# A nanobody against spore protease YyaC

Let's begin with the starting design, a 118-residue nanobody, and how it sits on the spore protease YyaC.

The target: MVARSGDCRNGGRPVKTRKEIDALSRKLDGLLPVDLSNVAFLCIGTDRSTGDSLGPLVGRYLKRRGIPRVFGTLQDPCHAQNLQEHLDSLQGKFVLAIDSCLGRSTSVGRIDIGEGPLQPGAGVGKELSEAGDAHIKGIVNVGGFMEYFVLQNTRLALVDDMATAIGRAICGVFRRQSQSAMAEAAVGLEGR

The starting nanobody: QVQLVESGGGLVRPGGSLRLSCAASGSISDFLFVGWYRQAPGKQRELVARITARGRTNYADSVKGRFTISRDNAKNAVYLQMNSLKPEDTAVYYCNALSNSGDAIEYWGQGTQVTVSS

Folding the sequences together gives this model.
């Protein structure tokens, strides 16, 4: 009983557990270049609907944590009309594109990470299928019918929980790189 | 349960070459990536090279230009060609793979010893 009371103070179950976030981070470790200095994060979407806000929420999370080369936030969104300009400015970088999509009801809340650019029909327009060397898609609601309306009526709490999970997974990649550098320094001091 | 089995390790003189092989019991097309780590005595395990399902490669700075990772889907194997070997390359080399499933299950081989010595 007491343990359940303590858990109830969270206002509900977190969308992603530590184990699930670690799995996302392991996938990112494998897909991103070892040298993170050449990686850019392209967070696609706007706050004009809750379902389209995943990218901007990730972008805000990452910038608040000091992650470099983050494009697309709530205040300065990356969307269909300026996407190509961002892509042109990122020539030579490894681009991780991050966007929401609609999918099957059983997949709502799922975060998919893969190689290659965003696929056509990912909820923000067909031109986005050519964005990125790798991608993260968050399935924010059910697709196939009245999709603009569905995006507007998507639960912000779900999108925010997904954005937090993605942000934590990305920060985990940078943290492990920093920990490796510190471990190498410590070994060098030991050998002195 | 997927199993990874390394082979091709051994003793070689500085400047020599070895080719490591990693054979998988499951399809390597089902992994997000397959790679090689190494661990020298008294050191932490470190990434050497990694190859994704689409063939994109990543290398540690210490091996760039000397080592080449490749995959052969028909033989269901991943290879590490190690050229211009140096004594500091001496280590146990481990094959590593990550499943493309939502659980992102990590698999490790038993390791194969590489010794670079006069």
């Amino acid at each position: 009983m007491v343990a359940r009371s303590g858990d109830c103070r969270n206002g509900g179950r977190p969308v992603k557990t530590r184990k699930e976030i670690d799995a996302l981070s392991r996938k990112l470790d494998g897909l991103l270049p070892v040298d993170l200095s050449n990686v850019a994060f392209l967070c696609i979407g706007t706050d004009r609907s809750t379902g389209d806000s995943l990218g901007p929420l990730v972008g805000r999370y990452l910038k608040r944590r000091g992650i470099p080369r983050v494009f697309g936030t709530l205040q300065d969104p990356c969307h269909a009309q300026n996407l190509q300009e961002h892509l042109d400015s990122l020539q030579g970088k490894f681009v991780l594109a991050i966007d929401s999509c609609l999918g099957r009801s059983t997949s709502v809340g799922r975060i998919d990470i893969g190689e290659g650019p965003l696929q056509p029909g990912a909820g923000v327009g067909k031109e986005l299928s050519e964005a990125g060397d790798a991608h993260i898609k968050g399935i924010v609601n059910v697709g196939g019918f009245m999709e603009y309306f569905v995006l507007q009526n998507t639960r912000l709490a779900l999108v925010d929980d997904m954005a937090t999970a993605i942000g934590r997974a990305i920060c985990g990649v940078f943290r492990r790189q920093s920990q490796s550098a510190m471990a190498e320094a410590a070994v060098g001091l030991e050998g002195r | 349960q997927v199993q990874l089995v390394e082979s091709g390790g051994g003793l070689v003189r500085p400047g020599g070459s070895l080719r490591l092989s990693c054979a998988a019991s499951g399809s390597i097309s089902d992994f997000l990536f397959v790679g090689w780590y190494r661990q020298a005595p008294g050191k932490q395990r470190e990434l050497v090279a990694r190859i994704t399902a689409r063939g994109r490669t990543n290398y540690a700075d210490s091996v760039k230009g000397r080592f080449t990772i490749s995959r052969d889907n028909a033989k269901n194997a991943v290879y590490l060609q190690m050229n211009s070997l140096k004594p500091e390359d001496t280590a146990v080399y481990y094959c590593n793979a990550l499943s493309n499933s939502g659980d992102a299950i990590e698999y490790w081989g038993q390791g194969t010893q590489v010794t670079v010595s006069s």

All the structures and outcomes here are predicted by computer, and none has been measured. Numbering runs sequentially along each chain, with no antibody scheme.

The nanobody's CDR1 and CDR3 loops rest on a target helix carrying Ala23, Arg26, Lys27, Asp29, Gly30 and Leu31. CDR2 hydrogen-bonds to the backbone at the end of that helix and in the following loop, and reaches two strand residues of the target, Phe94 and Glu115.

Each round mutates the reference, meaning the best design so far.

## CDR1 and CDR2, across helix and strand

We start with F31I, in CDR1, where Phe31 has no lasting contact with the target. In the model, this mutation makes the binder stickier, and it becomes the reference. Ile31 makes no lasting contact either. Over in CDR3, Asn100 gains hydrogen bonds to target Lys27 and the backbone of target Ile113, while Asp103 loses its backbone bond to target Arg26. The benefit is probably indirect, through how the loops settle.

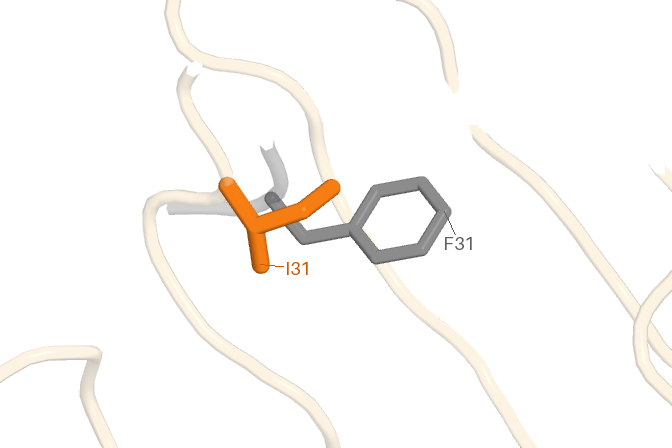
F31I, with no target residue near enough to draw; close-ups show the old side chain in gray, the new in orange and the target in blue. These views use one predicted model apiece and draw its polar contacts as dashes; some don't hold up in repeat predictions, and the text doesn't count them.

Next is F33V+A53R. Phe33 lies against target Gly30, and Ala53 grazes target Glu115. The mutant is expected to bind more avidly than the reference, so we keep both mutations. Val33 still covers Gly30, and Arg53 bonds to Glu115 through its backbone. The binder's Arg50 adds a hydrogen bond to the backbone of target Leu32, while its Leu98 eases off target Lys27. A smaller residue at 33 may let CDR2 sit closer, but we can't divide the credit.

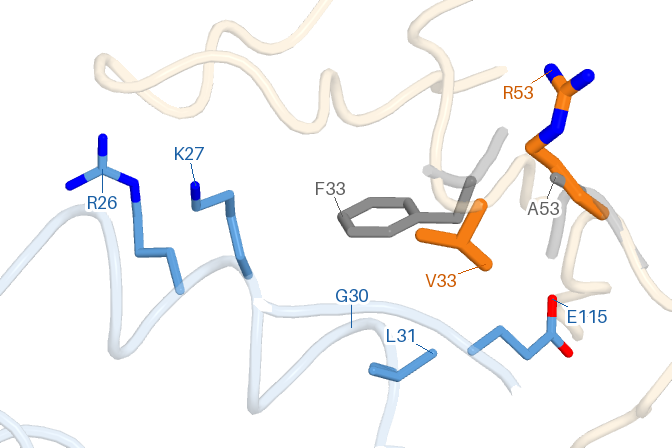
F33V+A53R, with target Arg26, Lys27, Gly30, Leu31 and Glu115.

Now R50Y+T52E. Arg50 hydrogen-bonds to the backbone of target Asp29 and Leu32 and rests on Gly30, while Thr52 hydrogen-bonds to target Glu115. Swapping these in leaves a far weaker predicted binder, with no reliable placement on the target. Tyrosine cannot copy arginine's fan of hydrogen-bond donors, and Glu52 would put one acid beside another. Either could be responsible.

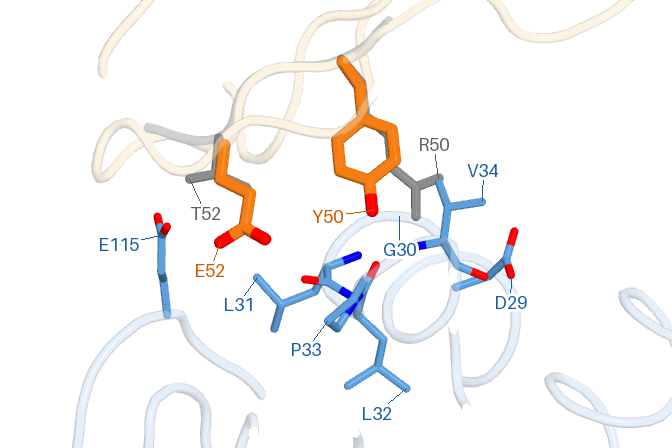
R50Y+T52E overlaid on the reference pose, with target Asp29 through Val34 and Glu115.

R54L changes a residue that leans on target Glu115 and bonds to it through the backbone. Predicted binding is essentially unaltered, and the reference stays. Leu54 keeps both contacts, which suggests that the positive charge contributes little here.

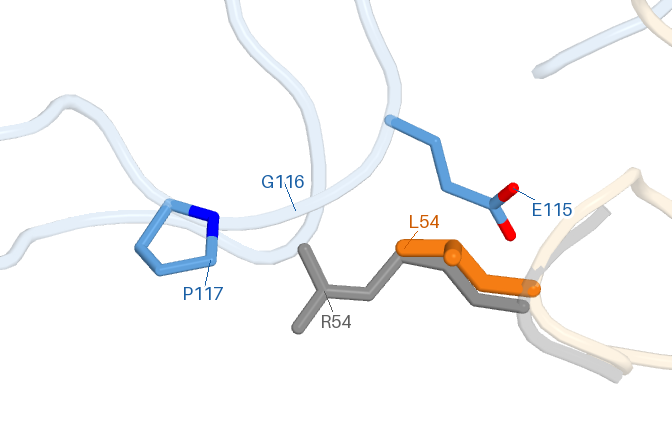
R54L beside target Glu115, Gly116 and Pro117.

## CDR3 along the helix

We turn to D103Y+A104I. In the current reference, Asp103 again has its backbone bond to target Arg26, and Ala104 nestles against target Ala23, Arg26 and Lys27. The pair renders the modelled binder far less sticky, and no dependable pose emerges. Two larger side chains might crowd the helix or reshape the loop, but this round cannot separate them.

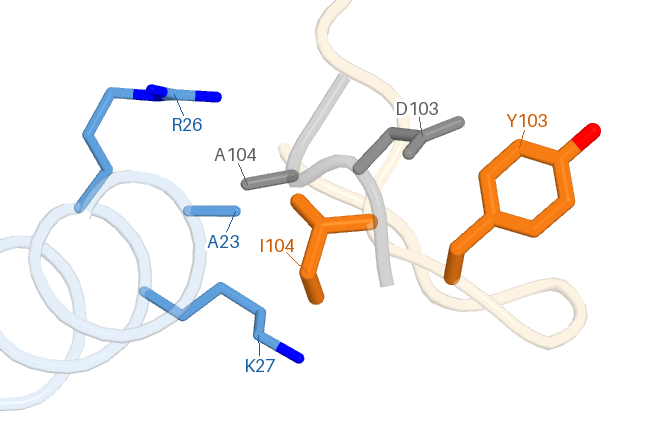
D103Y+A104I overlaid on the reference pose, with target Ala23, Arg26 and Lys27.

L98Y+D103F changes that same aspartate along with Leu98, which only brushes target Arg26, Lys27 and Gly30. This mutant is predicted to bind far less avidly than the reference. Again its position is uncertain. Both rounds put an aromatic ring at 103, making that position a suspect.

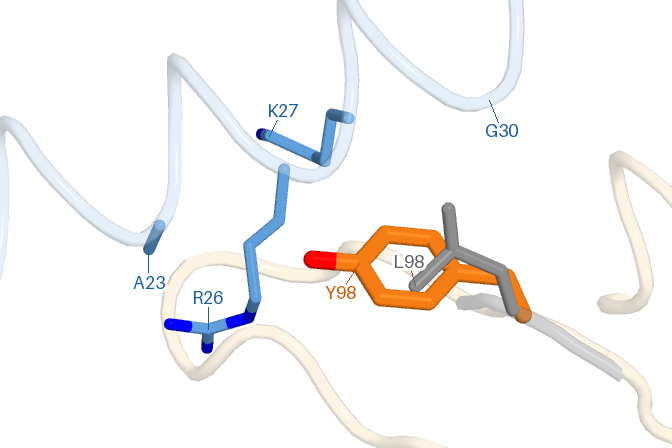
L98Y overlaid on the reference pose, with target Ala23, Arg26, Lys27 and Gly30.

D103V changes Asp103, with its backbone bond to target Arg26, on its own. The swap gives a much weaker binder in the prediction, with no settled pose. So one mutation here is enough. Valine has a backbone too, so the contact alone doesn't explain this. Aspartate suits tight turns, and a branched, hydrophobic residue may disfavor the loop shape that presents the bond.

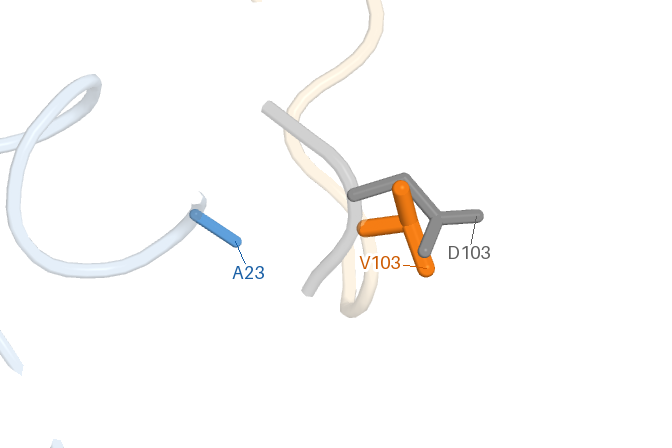
D103V near target Ala23.

## Around the end of the helix

In R56Q+G102S, Arg56 is hydrogen-bonded to the backbone of target Leu31 and lies on target Phe94, while Gly102 skims target Ala23 and Lys27. Computed binding hardly changes, and we keep the reference. Gln56 gives up both contacts and just grazes target Glu115, and Ser102 skims the same residues as before. Arg56 seems dispensable, unless the serine compensates.

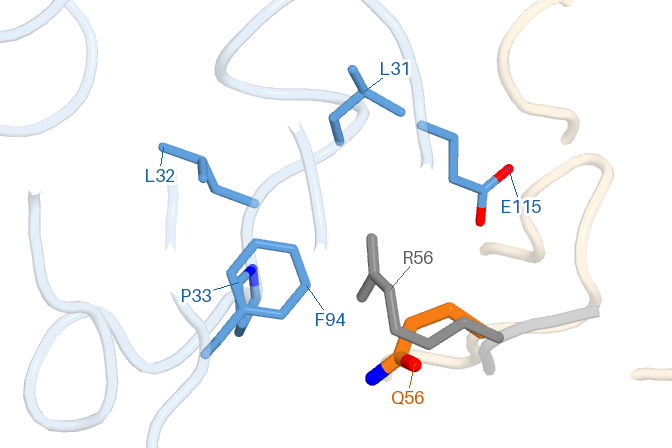
R56Q with target Leu31, Leu32, Pro33, Phe94 and Glu115.

G55P+R56Y replaces the same arginine together with Gly55, which lightly touches target Glu115. The model makes this binder far less sticky. Tyr56 lies against target Phe94 and Asp133, hydrogen-bonding to the latter's side chain and backbone. However, Pro55 has no lasting contact, and the binder's Thr52 no longer packs against Glu115. Proline may distort a turn that needs glycine, though the tyrosine could share the blame. New hydrogen bonds do not guarantee a better design.

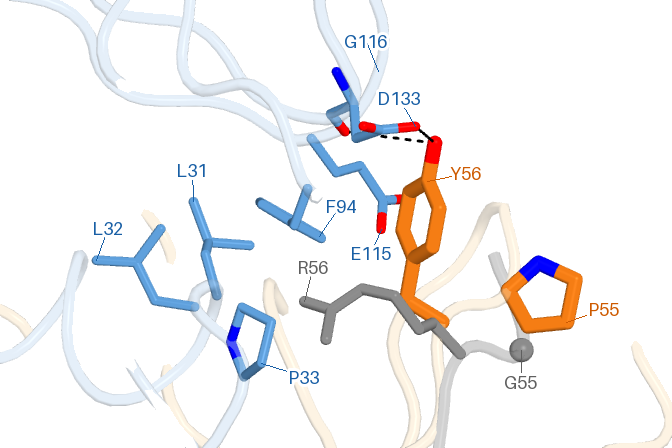
G55P+R56Y with target residues including Leu31, Phe94, Glu115 and Asp133.

Back in CDR1, L32I changes a leucine resting on target Lys27 and Leu31. The mutant is expected to bind about as avidly as the reference, which stays. Ile32 makes the same contacts, so either hydrophobic shape apparently serves against the leucine and the lysine's carbon chain.

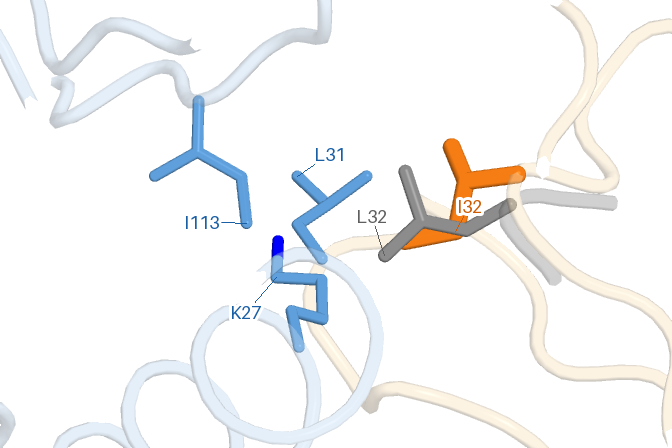
L32I with target Lys27, Leu31 and Ile113.

L32S+R50Y changes that leucine and also Arg50, the partner of target Asp29, Gly30 and Leu32. Swapping these in leaves a far weaker predicted binder, which cannot be placed with confidence. Serine offers little hydrophobic surface, and tyrosine probably forfeits the arginine's backbone bonds. R50Y has now appeared in two such results, though never alone.

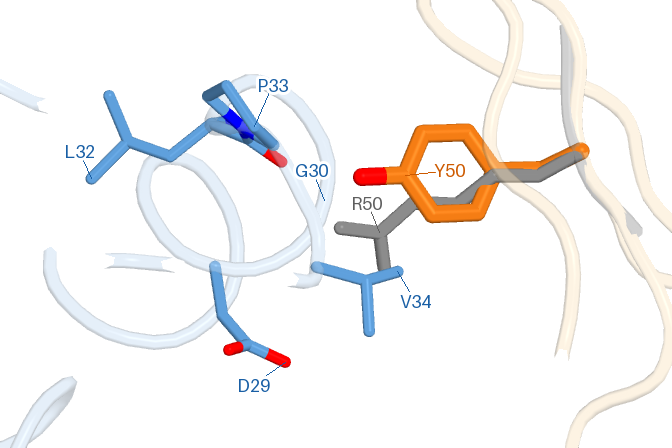
R50Y overlaid on the reference pose, with target Asp29, Gly30, Leu32, Pro33 and Val34.

R53H revisits Arg53, whose backbone bonds to target Glu115. The change leaves predicted binding about where it was, and it is not carried forward. His53 keeps the bond. As at position 54, the backbone seems to matter more than the charge.

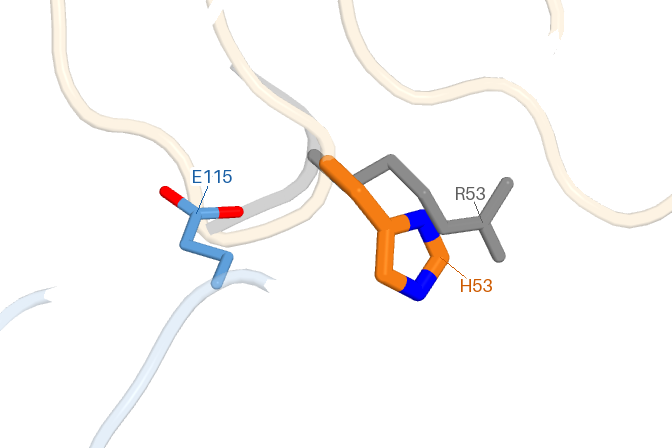
R53H beside target Glu115.

## CDR3 and CDR2, facing Arg26 and Glu115

A104E replaces the alanine tucked against target Ala23, Arg26 and Lys27. The modelled binder is no more or less sticky, so the reference stands. Glu104 holds no steady contact, and the binder's Ser101 loses its backbone bond to target Lys27. Meanwhile, framework Tyr37 bonds to target Arg26, and the binder's Arg50 gains a bond to the backbone of target Gly30 but comes near the like-charged Arg26. The interface seems to rearrange, with gains offsetting losses.

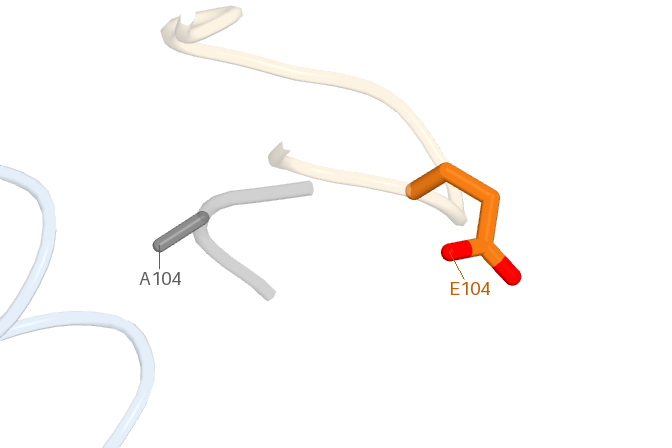
A104E with the earlier binder overlaid on the new pose and no target residue near enough to draw.

Consider L98Y+S99N. Leu98 brushes target Arg26, Lys27 and Gly30, and Ser99 brushes Lys27. This mutant is expected to bind less avidly than the reference. Tyr98 packs against Arg26 and Lys27, and the backbone of Asn99 bonds to Lys27. Salt bridges also form, from binder Asp103 to target Lys16 and from binder Glu106 to target Arg26. But the bonds from Asn100 to target Ile113 and from Ser101 to target Lys27 disappear, and they may be worth more than the replacements.

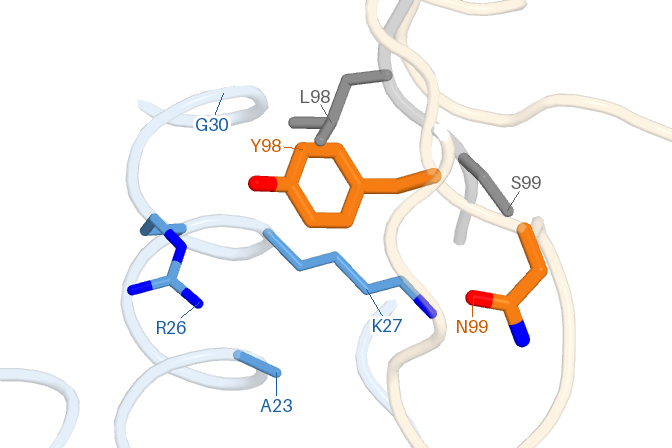
L98Y+S99N with target Ala23, Arg26, Lys27 and Gly30.

R50L+A104G alters both Arg50, bonded to the backbone of target Asp29 and Leu32, and Ala104, packed on the helix. The swap yields a far weaker predicted binder with no trustworthy pose. Leucine's side chain cannot donate hydrogen bonds, and glycine may loosen CDR3. Since Ala104 could be replaced by glutamate, suspicion leans toward losing Arg50, without proof.

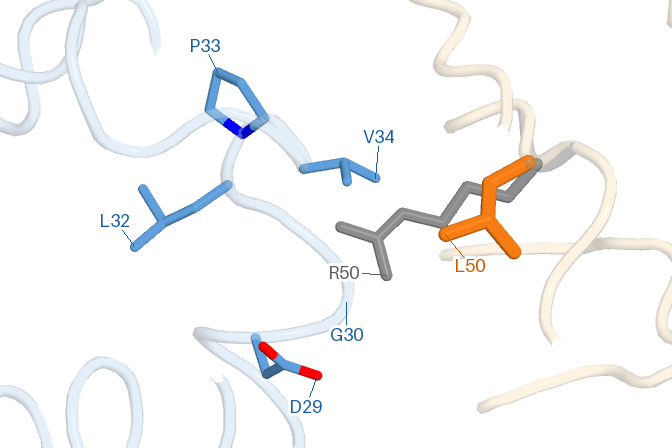
R50L overlaid on the reference pose, with target Asp29, Gly30, Leu32, Pro33 and Val34.

Next, S99T+G102P. Ser99 grazes target Lys27, and Gly102 grazes target Ala23 and Lys27. Swapped into the reference, the pair boosts predicted binding, and we carry both forward. Thr99 and Pro102 make the same light contacts, so the contacts don't explain the gain. Both residues restrict the backbone more than those they replace, and either might help hold CDR3 in its binding shape.

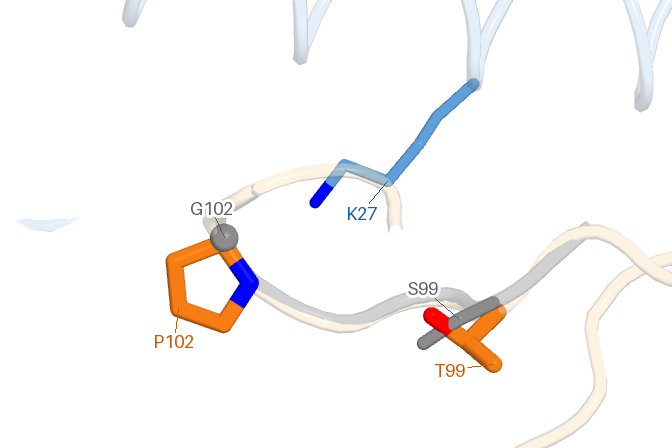
S99T+G102P beside target Lys27.

R54K+D103N changes Arg54, which packs on and bonds to target Glu115, and Asp103, which bonds to target Arg26. The modelled binder is about as sticky as before, and the reference stays. Lys54 and Asn103 preserve those contacts, and framework Glu46 is no longer close to the like-charged target Glu184. Asparagine shares aspartate's size and taste for turns, so shape may count for more than charge at 103.

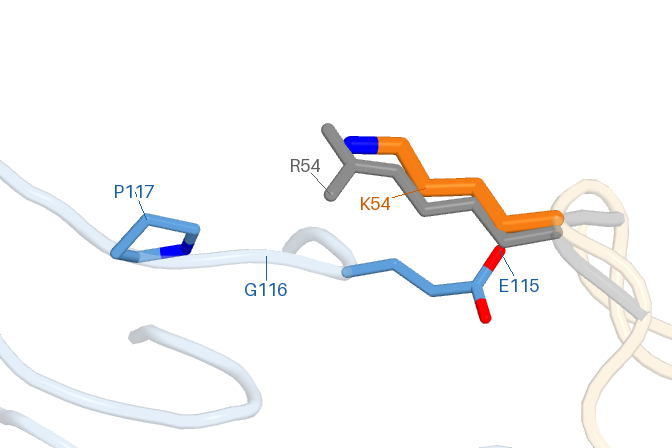
R54K with target Glu115, Gly116 and Pro117.

R54Y+D103E changes the same two residues, the partners of target Glu115 and Arg26. The mutant is predicted to bind less avidly than the reference. Both positions keep their contacts, and binder Arg50 gains a salt bridge to target Asp29, but Arg53 loses its backbone bond to target Glu115. The ring may disturb CDR2, or the longer acid may suit CDR3 less well. We can't tell which.

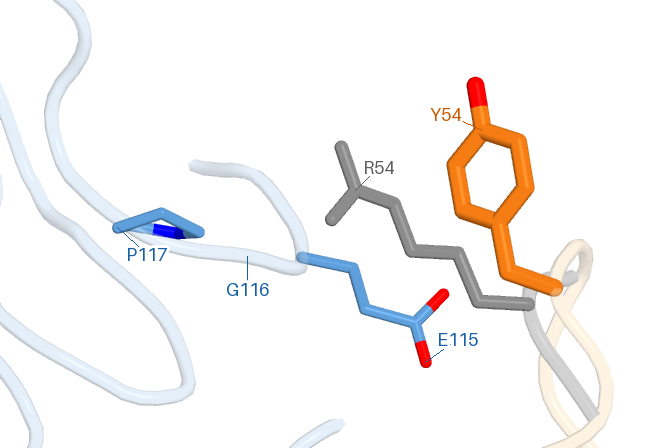
R54Y with target Glu115, Gly116 and Pro117.

## What the target wants

The best design overall carries F31I+F33V+A53R+S99T+G102P. It is predicted to bind far better than the start, with a confidently modelled interface.

Its sequence: QVQLVESGGGLVRPGGSLRLSCAASGSISDILVVGWYRQAPGKQRELVARITRRGRTNYADSVKGRFTISRDNAKNAVYLQMNSLKPEDTAVYYCNALTNSPDAIEYWGQGTQVTVSS

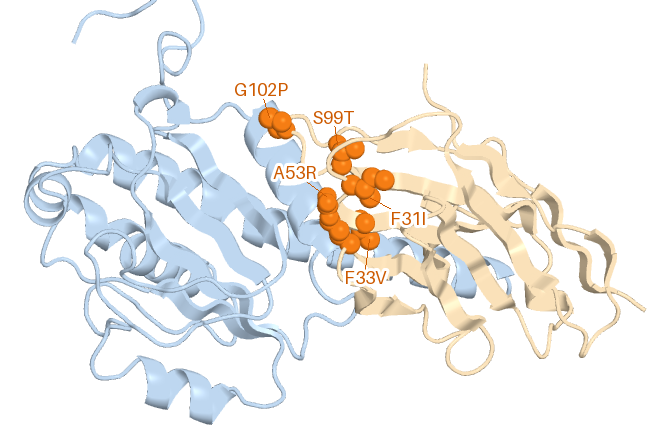
The final complex, with the target in pale blue, the binder in pale orange and side chains that differ from the start as orange spheres.

The predictions favor a binder that covers the target helix with modest hydrophobic side chains and secures it with hydrogen bonds, many involving backbone. In CDR1, that means Ile31, leucine or isoleucine at 32 against target Lys27, and Val33 over target Gly30.

In CDR2, they favor keeping Arg50 for the backbone of target Asp29 and Leu32, Thr52 for target Glu115, and Gly55 in the turn, although none was replaced alone. Asn58 holds the backbone of target Val34 but is untested. Positions 53 and 54 bond to Glu115 through their backbones and need no positive charge, and 56 appears to accept glutamine.

In CDR3, Asn100 and Ser101 hold target Lys27, with Asn100 also reaching target Ile113, and the Thr99 and Pro102 pair is favored. Position 103 prefers a short, polar aspartate or asparagine, while Ala104 packs on the helix but can be exchanged for glutamate.

The clearest thing to avoid is a hydrophobic or aromatic residue at 103. Be wary, too, of losing Arg50, of an acid at 52 or a proline at 55, and of trading the existing hydrogen bonds for new salt bridges.